# Mutating a minibinder against an SRPBCC family protein

The target is an SRPBCC family protein: MAQASRSVTVNVPPEKMFDVIVDYEKYPEFLPEVKKVKIEAGQGSIKEVTYTVDIKAKVINYTLKHTAERPNKLSWTMIKGEMMKGNDGSWVLKAGTQPGTTDATYTIDLKLSSLVPGFIEKALAEQSLPGLLTNFKNRAEKLNPKNA

The starting binder is: SKAERLIKEYKKLAKKYLGLGISEEQKEELEFASIMFGKYVDIVKNSDSPVRKQTAINFMEAVVKKLREAVEAKEAQ

Predicted starting complex, target first:
Amino acid sequence: MAQASRSVTVNVPPEKMFDVIVDYEKYPEFLPEVKKVKIEAGQGSIKEVTYTVDIKAKVINYTLKHTAERPNKLSWTMIKGEMMKGNDGSWVLKAGTQPGTTDATYTIDLKLSSLVPGFIEKALAEQSLPGLLTNFKNRAEKLNPKNA
Amino acid sequence: SKAERLIKEYKKLAKKYLGLGISEEQKEELEFASIMFGKYVDIVKNSDSPVRKQTAINFMEAVVKKLREAVEAKEAQ
């Protein structure tokens, strides 16, 4: 079991950050590894979402069941996925210490292969988080500029 | 070199594992392990950092060990 977590402060309110996070089909616009995202099913707070992701050696697909609790939490579990046994996680959003900001925490629990030691899985997850969080932060702030 | 030995051993073990009639799930696990192993080989070949190279070699060795254990377990069935 390989769990990684990281926090970032985003200069938009939680509602604005949340709306970026749940706009799944726009992910390819700002996440370089994500090639396509399709909402397969669901209404309201629960959606099944298929991601097509380029891991350089191969393009893989996986489907997550997202549960949204606007504006403070998005969580997911894996329905199915290529090259992985599990992909569970969450975004938790809280109002930041400055007005109009968000403290966002991303947590991911990955299970990839029994032939790869867990410390390698954890290192992979941890190495991916800074770039991921920066991309979401930059996207949210670009769509909600300070002068708007 | 240690990296060259690990590469040769990995290839031998992977071929053997496939030949043991492994399941579709086991084939997918092997494919992922092979992708990760290849990434560490690339780091050993291309990085300017001795620390990164040594870390990659350690990861390669750990993956080879897991694959060897999987082959041995399958052979015991």
């Amino acid at each position: 079991m390989a769990q990684a977590s990281r926090s970032v402060t985003v200069n938009v309110p939680p509602e604005k950050m949340f709306d970026v996070i749940v706009d799944y089909e726009k992910y390819p616009e700002f996440l370089p590894e994500v090639k396509k995202v399709k909402i397969e099913a669901g209404q309201g707070s629960i959606k099944e979402v298929t991601y097509t992701v380029d891991i350089k050696a191969k393009v893989i697909n996986y489907t997550l069941k997202h549960t949204a609790e606007r504006p403070n939490k998005l969580s997911w579990t894996m329905i199915k996925g290529e090259m992985m046994k599990g992909n569970d996680g969450s975004w938790v959003l809280k109002a930041g210490t400055q007005p109009g900001t968000t403290d966002a925490t991303y947590t991911i629990d990955l299970k990839l292969s029994s032939l790869v030691p867990g410390f390698i899985e954890k290192a992979l997850a941890e190495q991916s988080l800074p770039g991921l969080l920066t991309n979401f932060k930059n996207r949210a702030e670009k769509l909600n500029p300070k002068n708007a | 070199s240690k990296a060259e030995r690990l590469i040769k051993e990995y290839k031998k073990l992977a071929k053997k594992y496939l030949g043991l009639g492994i399941s579709e799930e086991q084939k997918e696990e092997l494919e992922f392990a092979s992708i990760m192993f290849g990434k560490y080989v690339d780091i050993v070949k291309n990085s300017d950092s001795p620390v990164r190279k040594q870390t990659a070699i350690n990861f390669m060795e750990a993956v080879v060990k897991k694959l060897r254990e999987a082959v041995e377990a399958k052979e015991a069935q």

All structures and binding effects here are computed rather than measured, and experiments might disagree.

## 1. E29S+K66E+A70M

E29S+K66E+A70M renders the binder far less potent in the prediction. In the starting design, which remains the reference, Glu29 forms a salt bridge with target Lys85 and hydrogen bonds with target Ser113 and Ser114. Binder Lys66 rests against target Leu115 and Pro117, while Ala70 only grazes that leucine. The variant cannot be placed reliably, so its contacts cannot show which mutation is responsible.

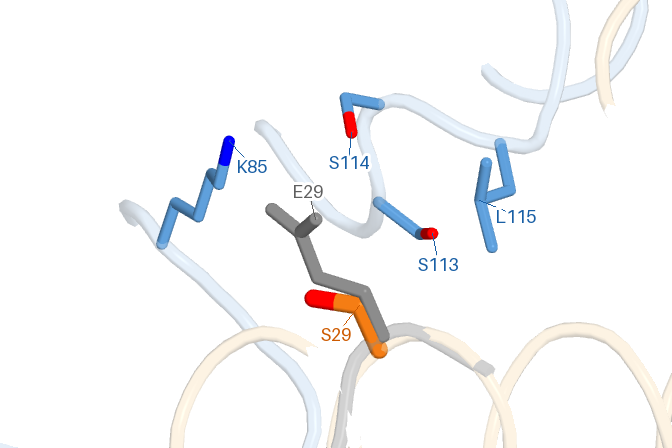
E29S, overlaid on the starting pose, with the old side chain gray, the new one orange, and target Lys85, Ser113, Ser114 and Leu115 blue. Only one of the repeated predictions is pictured each time, with dashes for its possible hydrogen bonds; the discussion ignores those that don't recur across predictions.

## 2. E29D

E29D amounts to a large predicted gain for binding. Aspartate keeps the salt bridge to target Lys85, the hydrogen bonds to Ser113 and Ser114, and the packing against Leu115. Since the partners are unchanged, the shorter side chain plausibly holds the same charge in place with less flexibility to give up. This variant becomes the reference.

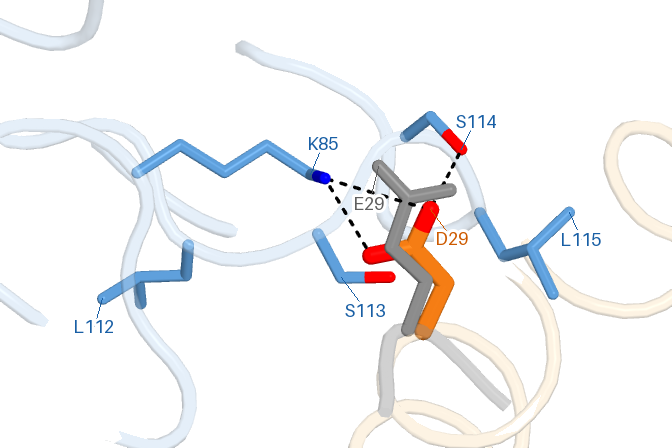
E29D beside target Lys85 and Leu112 to Leu115.

## 3. I35V+F59I+L67I

After I35V+F59I+L67I, the binder is expected to bind more loosely than the reference. Val35 still meets target Ala57, and binder position 67 stays marginal. Ile59 keeps target Ile120 but gives up Phe119 and Ala123, and binder Tyr40 loses Ile120. Packing on this target helix thins, although no single mutation can be blamed.

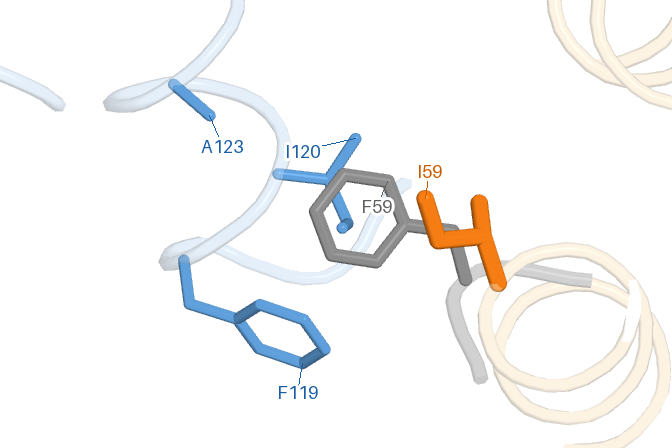
F59I beside target Phe119, Ile120 and Ala123.

## 4. A62G

The A62G variant is predicted to bind about as strongly as the reference. Ala62 lies against target Phe119, whereas glycine only brushes Phe119 and Pro117. The methyl contact appears to contribute little, and the mutation is not carried forward.

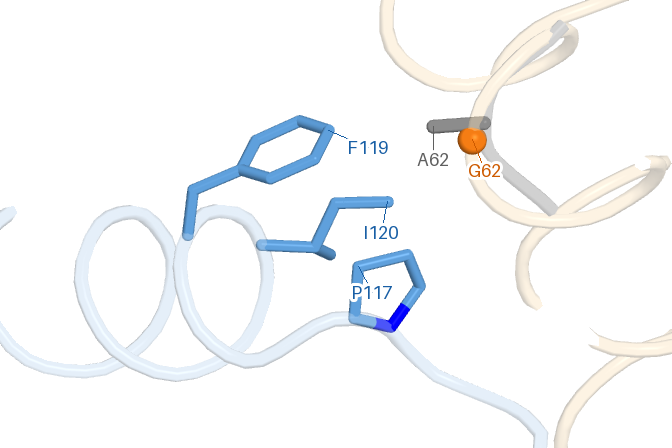
A62G beside target Pro117, Phe119 and Ile120.

## 5. E25L

E25L lowers the binder's predicted potency. Glu25 offers target Lys85 another salt bridge, alongside that of binder Asp29. Leucine cannot pair with the charge and scarcely reaches the lysine, which probably explains the loss. Glu25 stays.

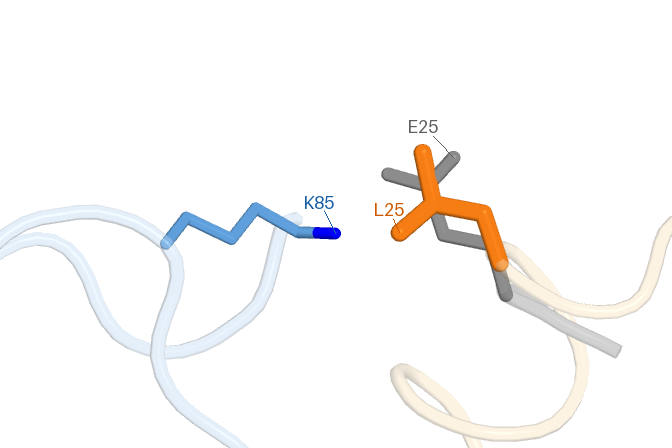
E25L beside target Lys85.

## 6. E28F

E28F is a large loss for modelled binding. Glu28 hydrogen-bonds to the backbone of target Met83. Phenylalanine spreads over target Met83, Met84 and Lys85 but cannot make that bond, and binder Ile35 loses target Ala57. Broader packing seems a poor substitute for a polar link to this loop, and the reference stands.

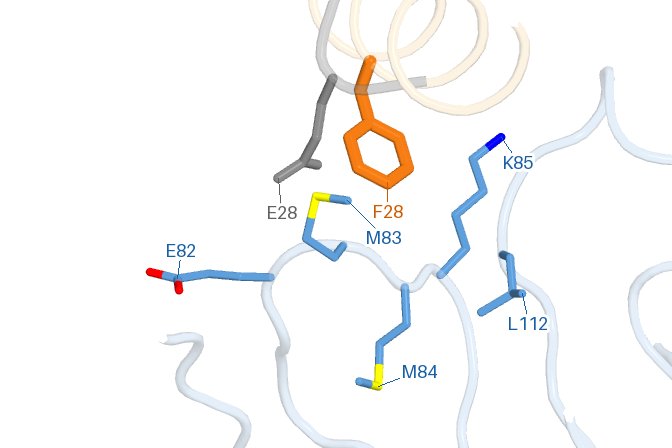
E28F beside target Glu82 to Lys85.

## 7. V63L

After V63L, the binder is expected to bind more tightly. Val63 only skims target Leu115, Pro117 and Ile120. Leucine, longer by a carbon, settles against target Val116 and Ile120. Better filling of this hydrophobic space apparently outweighs the lost contact between binder Lys66 and target Pro117. V63L joins E29D in the reference.

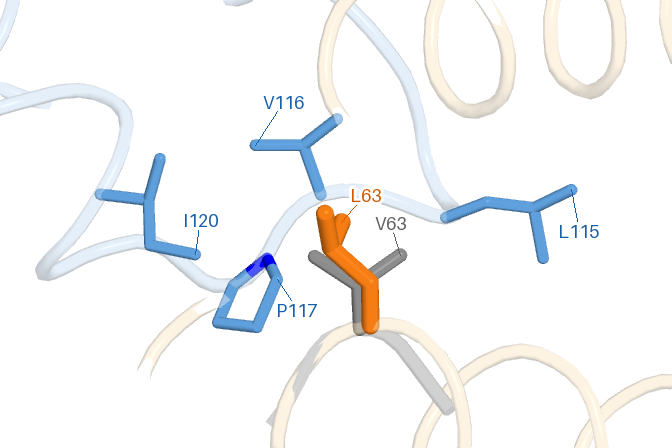
V63L beside target Leu115, Val116, Pro117 and Ile120.

## 8. E24D+F32M+M36L

The E24D+F32M+M36L variant is computed to bind more strongly than the reference. Met32 keeps the phenylalanine's contacts with target Met83, Leu112 and Ser113 but releases Val116. Binder Leu36 picks up that valine while retaining target Leu124. Binder Ile35 loses target Met83, and position 24 has no stable contact with either side chain. Repacking at 32 and 36 is a plausible cause, though neither is tested alone. All three mutations are carried forward.

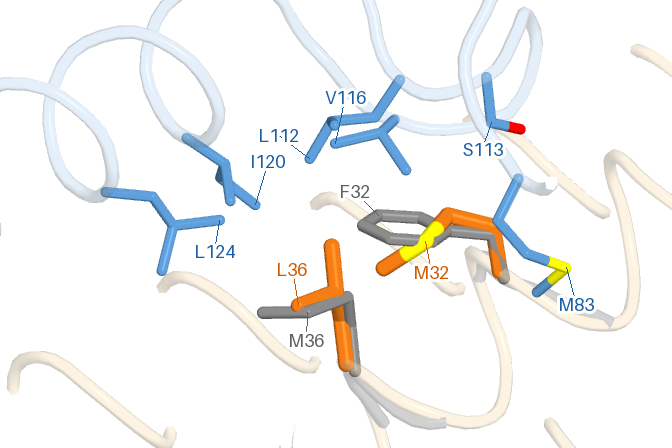
F32M+M36L beside target Met83, Leu112, Val116 and Leu124.

## 9. E28K+A33I+I35P

E28K+A33I+I35P leaves the binder with far lower predicted potency. Lys28 loses the hydrogen bond to target Met83, and Pro35 leaves target Ala57, while Ile33 still meets target Leu115. Binder Glu31 also loses its salt bridge to target Lys58. Proline may distort the binder's second helix, and a positive charge may be unwelcome near the target's lysines. The reference is retained.

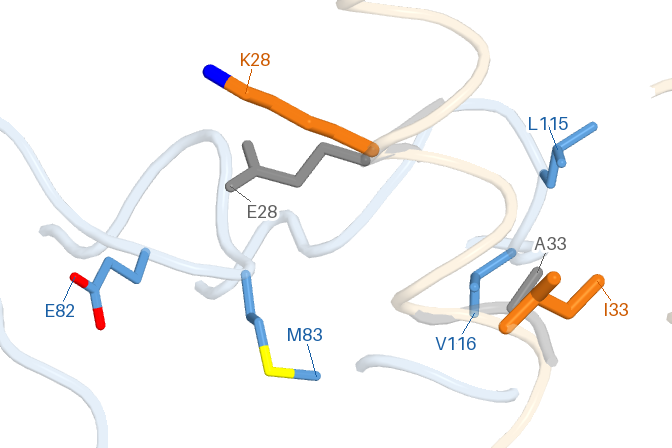
E28K+A33I beside target Glu82, Met83, Leu115 and Val116.

## 10. F59I+A62P+L63E

F59I+A62P+L63E comes out as a large predicted loss. Ile59 and Glu63 each keep only target Ile120, which binder Tyr40 loses, while Pro62 still touches target Phe119. A carboxylate against a hydrophobic surface and a proline within the binder's third helix are both plausible costs. None of these mutations is kept.

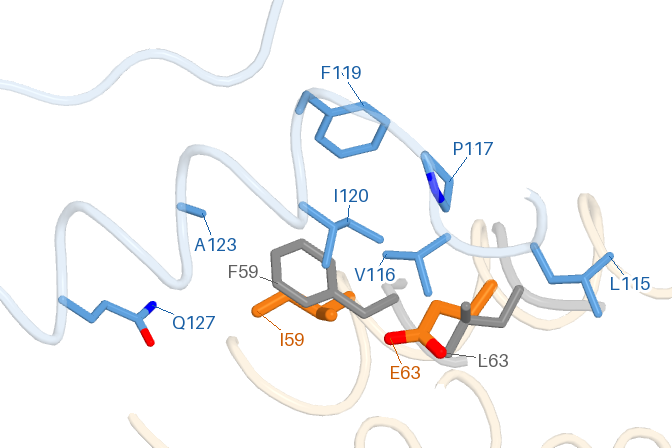
F59I+L63E beside target Val116, Phe119, Ile120 and Ala123.

## 11. F59N

After F59N, the binder is expected to bind much as before. Asparagine keeps target Ile120 but loses Phe119 and Ala123, while binder Lys66 regains target Pro117. The aromatic ring thus seems dispensable, and its lost contacts alone are unlikely to explain variants 3 and 10. The reference keeps Phe59.

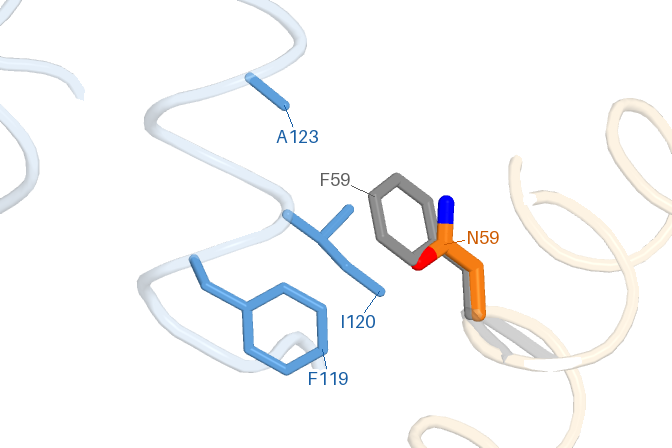
F59N beside target Phe119, Ile120 and Ala123.

## 12. E28A+L30K+L63R

The E28A+L30K+L63R variant is modelled as binding far less strongly than the reference. Ala28 forfeits the hydrogen bond to target Met83, and Lys30 largely withdraws from target Leu115. Arg63 keeps target Val116 and Ile120 and adds a hydrogen bond to the Leu115 backbone, but brings charge into a nonpolar patch. Any of the three may contribute, and all are set aside.

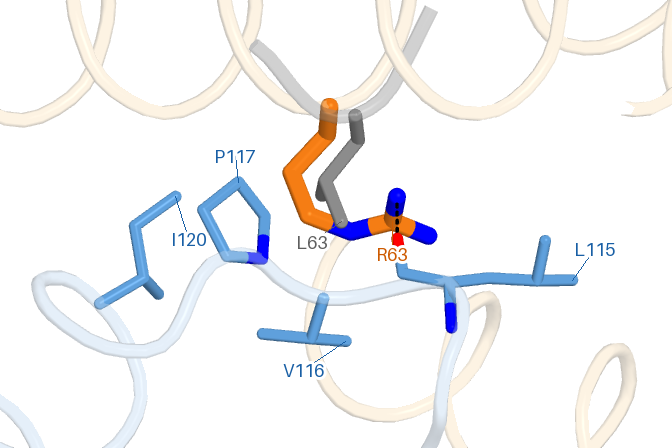
L63R beside target Leu115, Val116, Pro117 and Ile120.

## 13. E28I+L30V+A62I

E28I+L30V+A62I renders the binder less potent in the prediction. Val30 retains target Leu115, and Ile62 extends beyond target Phe119 to Pro117 and Ile120. Ile28 touches target Met83 without hydrogen-bonding to it. That missing bond is common to all the replacements of Glu28, making it a likely contributor. The reference is unchanged.

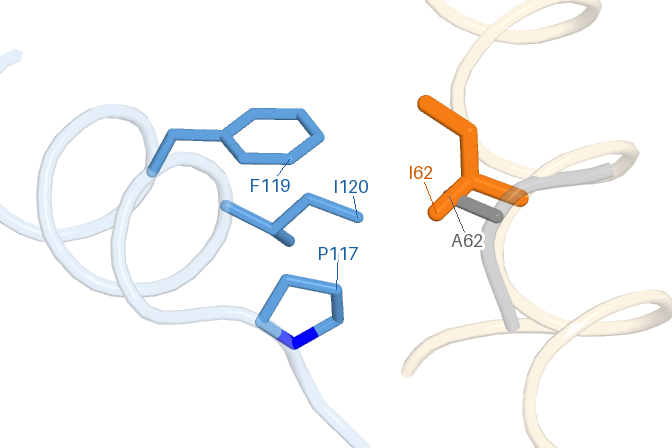
A62I beside target Pro117, Phe119 and Ile120.

## 14. L63Y

L63Y counts as a loss for predicted binding. Tyrosine keeps target Val116 and Ile120 and adds Pro117, while binder Leu67 gains target Leu115. These contacts do not explain the result, though the large ring or its hydroxyl may fit the site poorly. Leu63 stays.

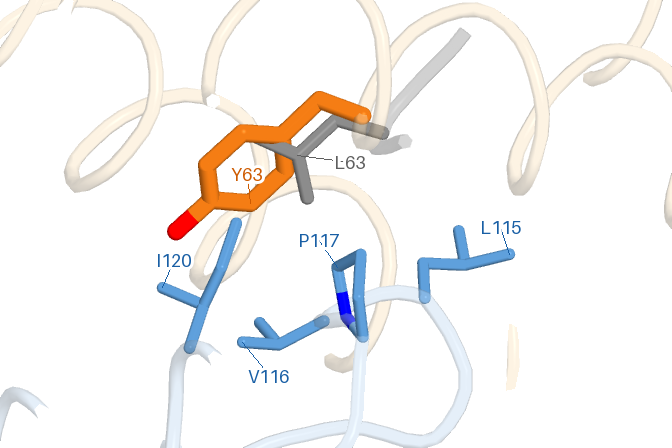
L63Y beside target Leu115, Val116, Pro117 and Ile120.

## 15. D29Y

After D29Y, the binder is expected to bind far more loosely. Tyr29 keeps its backbone hydrogen bond to target Ser113 but merely leans on Lys85 and Ser114, where aspartate makes a salt bridge and a hydrogen bond. Binder Glu25 also loses its bridge to Lys85. Stripping the lysine of both acidic partners probably accounts for much of the loss, and Asp29 is retained.

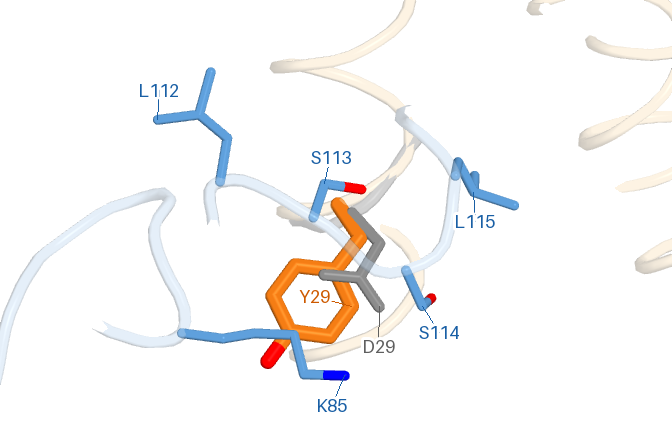
D29Y beside target Lys85 and Leu112 to Leu115.

## 16. L30M+L36Y+F59I

The L30M+L36Y+F59I variant is predicted to bind far less strongly than the reference. Met30 still meets target Leu115, and Tyr36 keeps target Leu124 while trading Val116 for Leu112. Ile59 holds only target Ile120, which binder Tyr40 loses, as in every variant containing F59I. That loss or the added bulk at 36 may matter, but their effects cannot be separated. The reference stands.

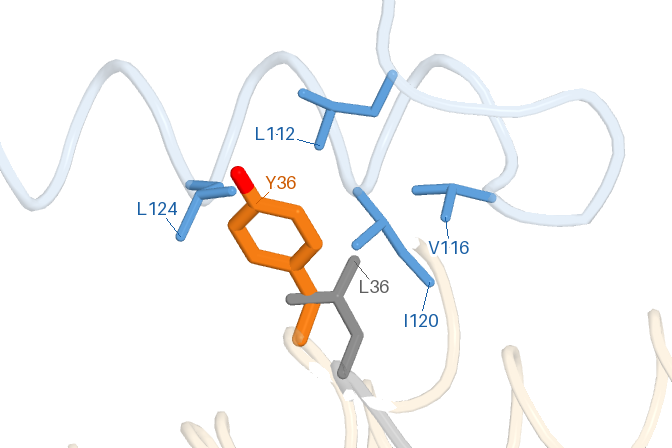
L36Y beside target Leu112, Val116, Ile120 and Leu124.

## What the target asks of a binder

The best design is variant 8, which carries E24D+E29D+F32M+M36L+V63L and is predicted to bind far better than the start, with a confidently modelled interface.

Its sequence is: SKAERLIKEYKKLAKKYLGLGISDEQKEDLEMASILFGKYVDIVKNSDSPVRKQTAINFMEALVKKLREAVEAKEAQ

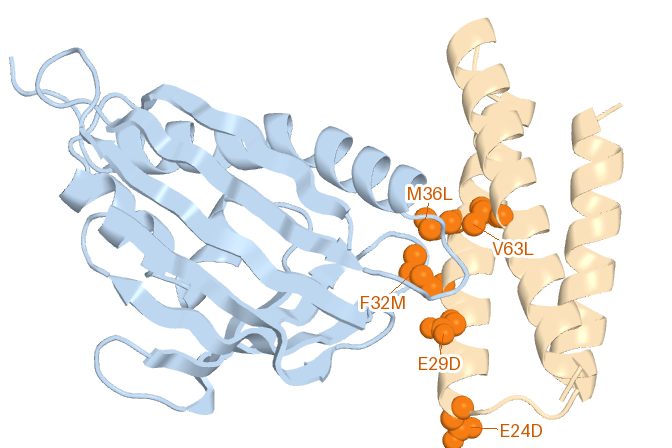
The final complex, with the target pale blue, the binder pale orange, and side chains that differ from the start as orange spheres.

The predictions favor an acidic cluster on the binder's second helix. Aspartate suits position 29 much better than glutamate, linking target Lys85 with Ser113 and Ser114. Binder Glu25 shares that lysine, and Glu28 hydrogen-bonds to the backbone of target Met83. Binder Glu31 pairs with target Lys58, although its contribution is untested.

Beside this cluster, they favor medium-sized hydrophobic side chains. Leucine at 63 fits target Val116 and Ile120 better than valine or tyrosine. Binder Met32 and Leu36, supported only as part of a combined change, cover target Met83, Leu112, Val116 and Leu124. Binder positions 59 and 62 tolerate asparagine and glycine, respectively.

The predictions disfavor exchanging the acids at 25, 28 and 29 for hydrophobic or aromatic residues, even where packing increases. Less directly, the combined variants argue against charge at 63 and proline within the contacting helices.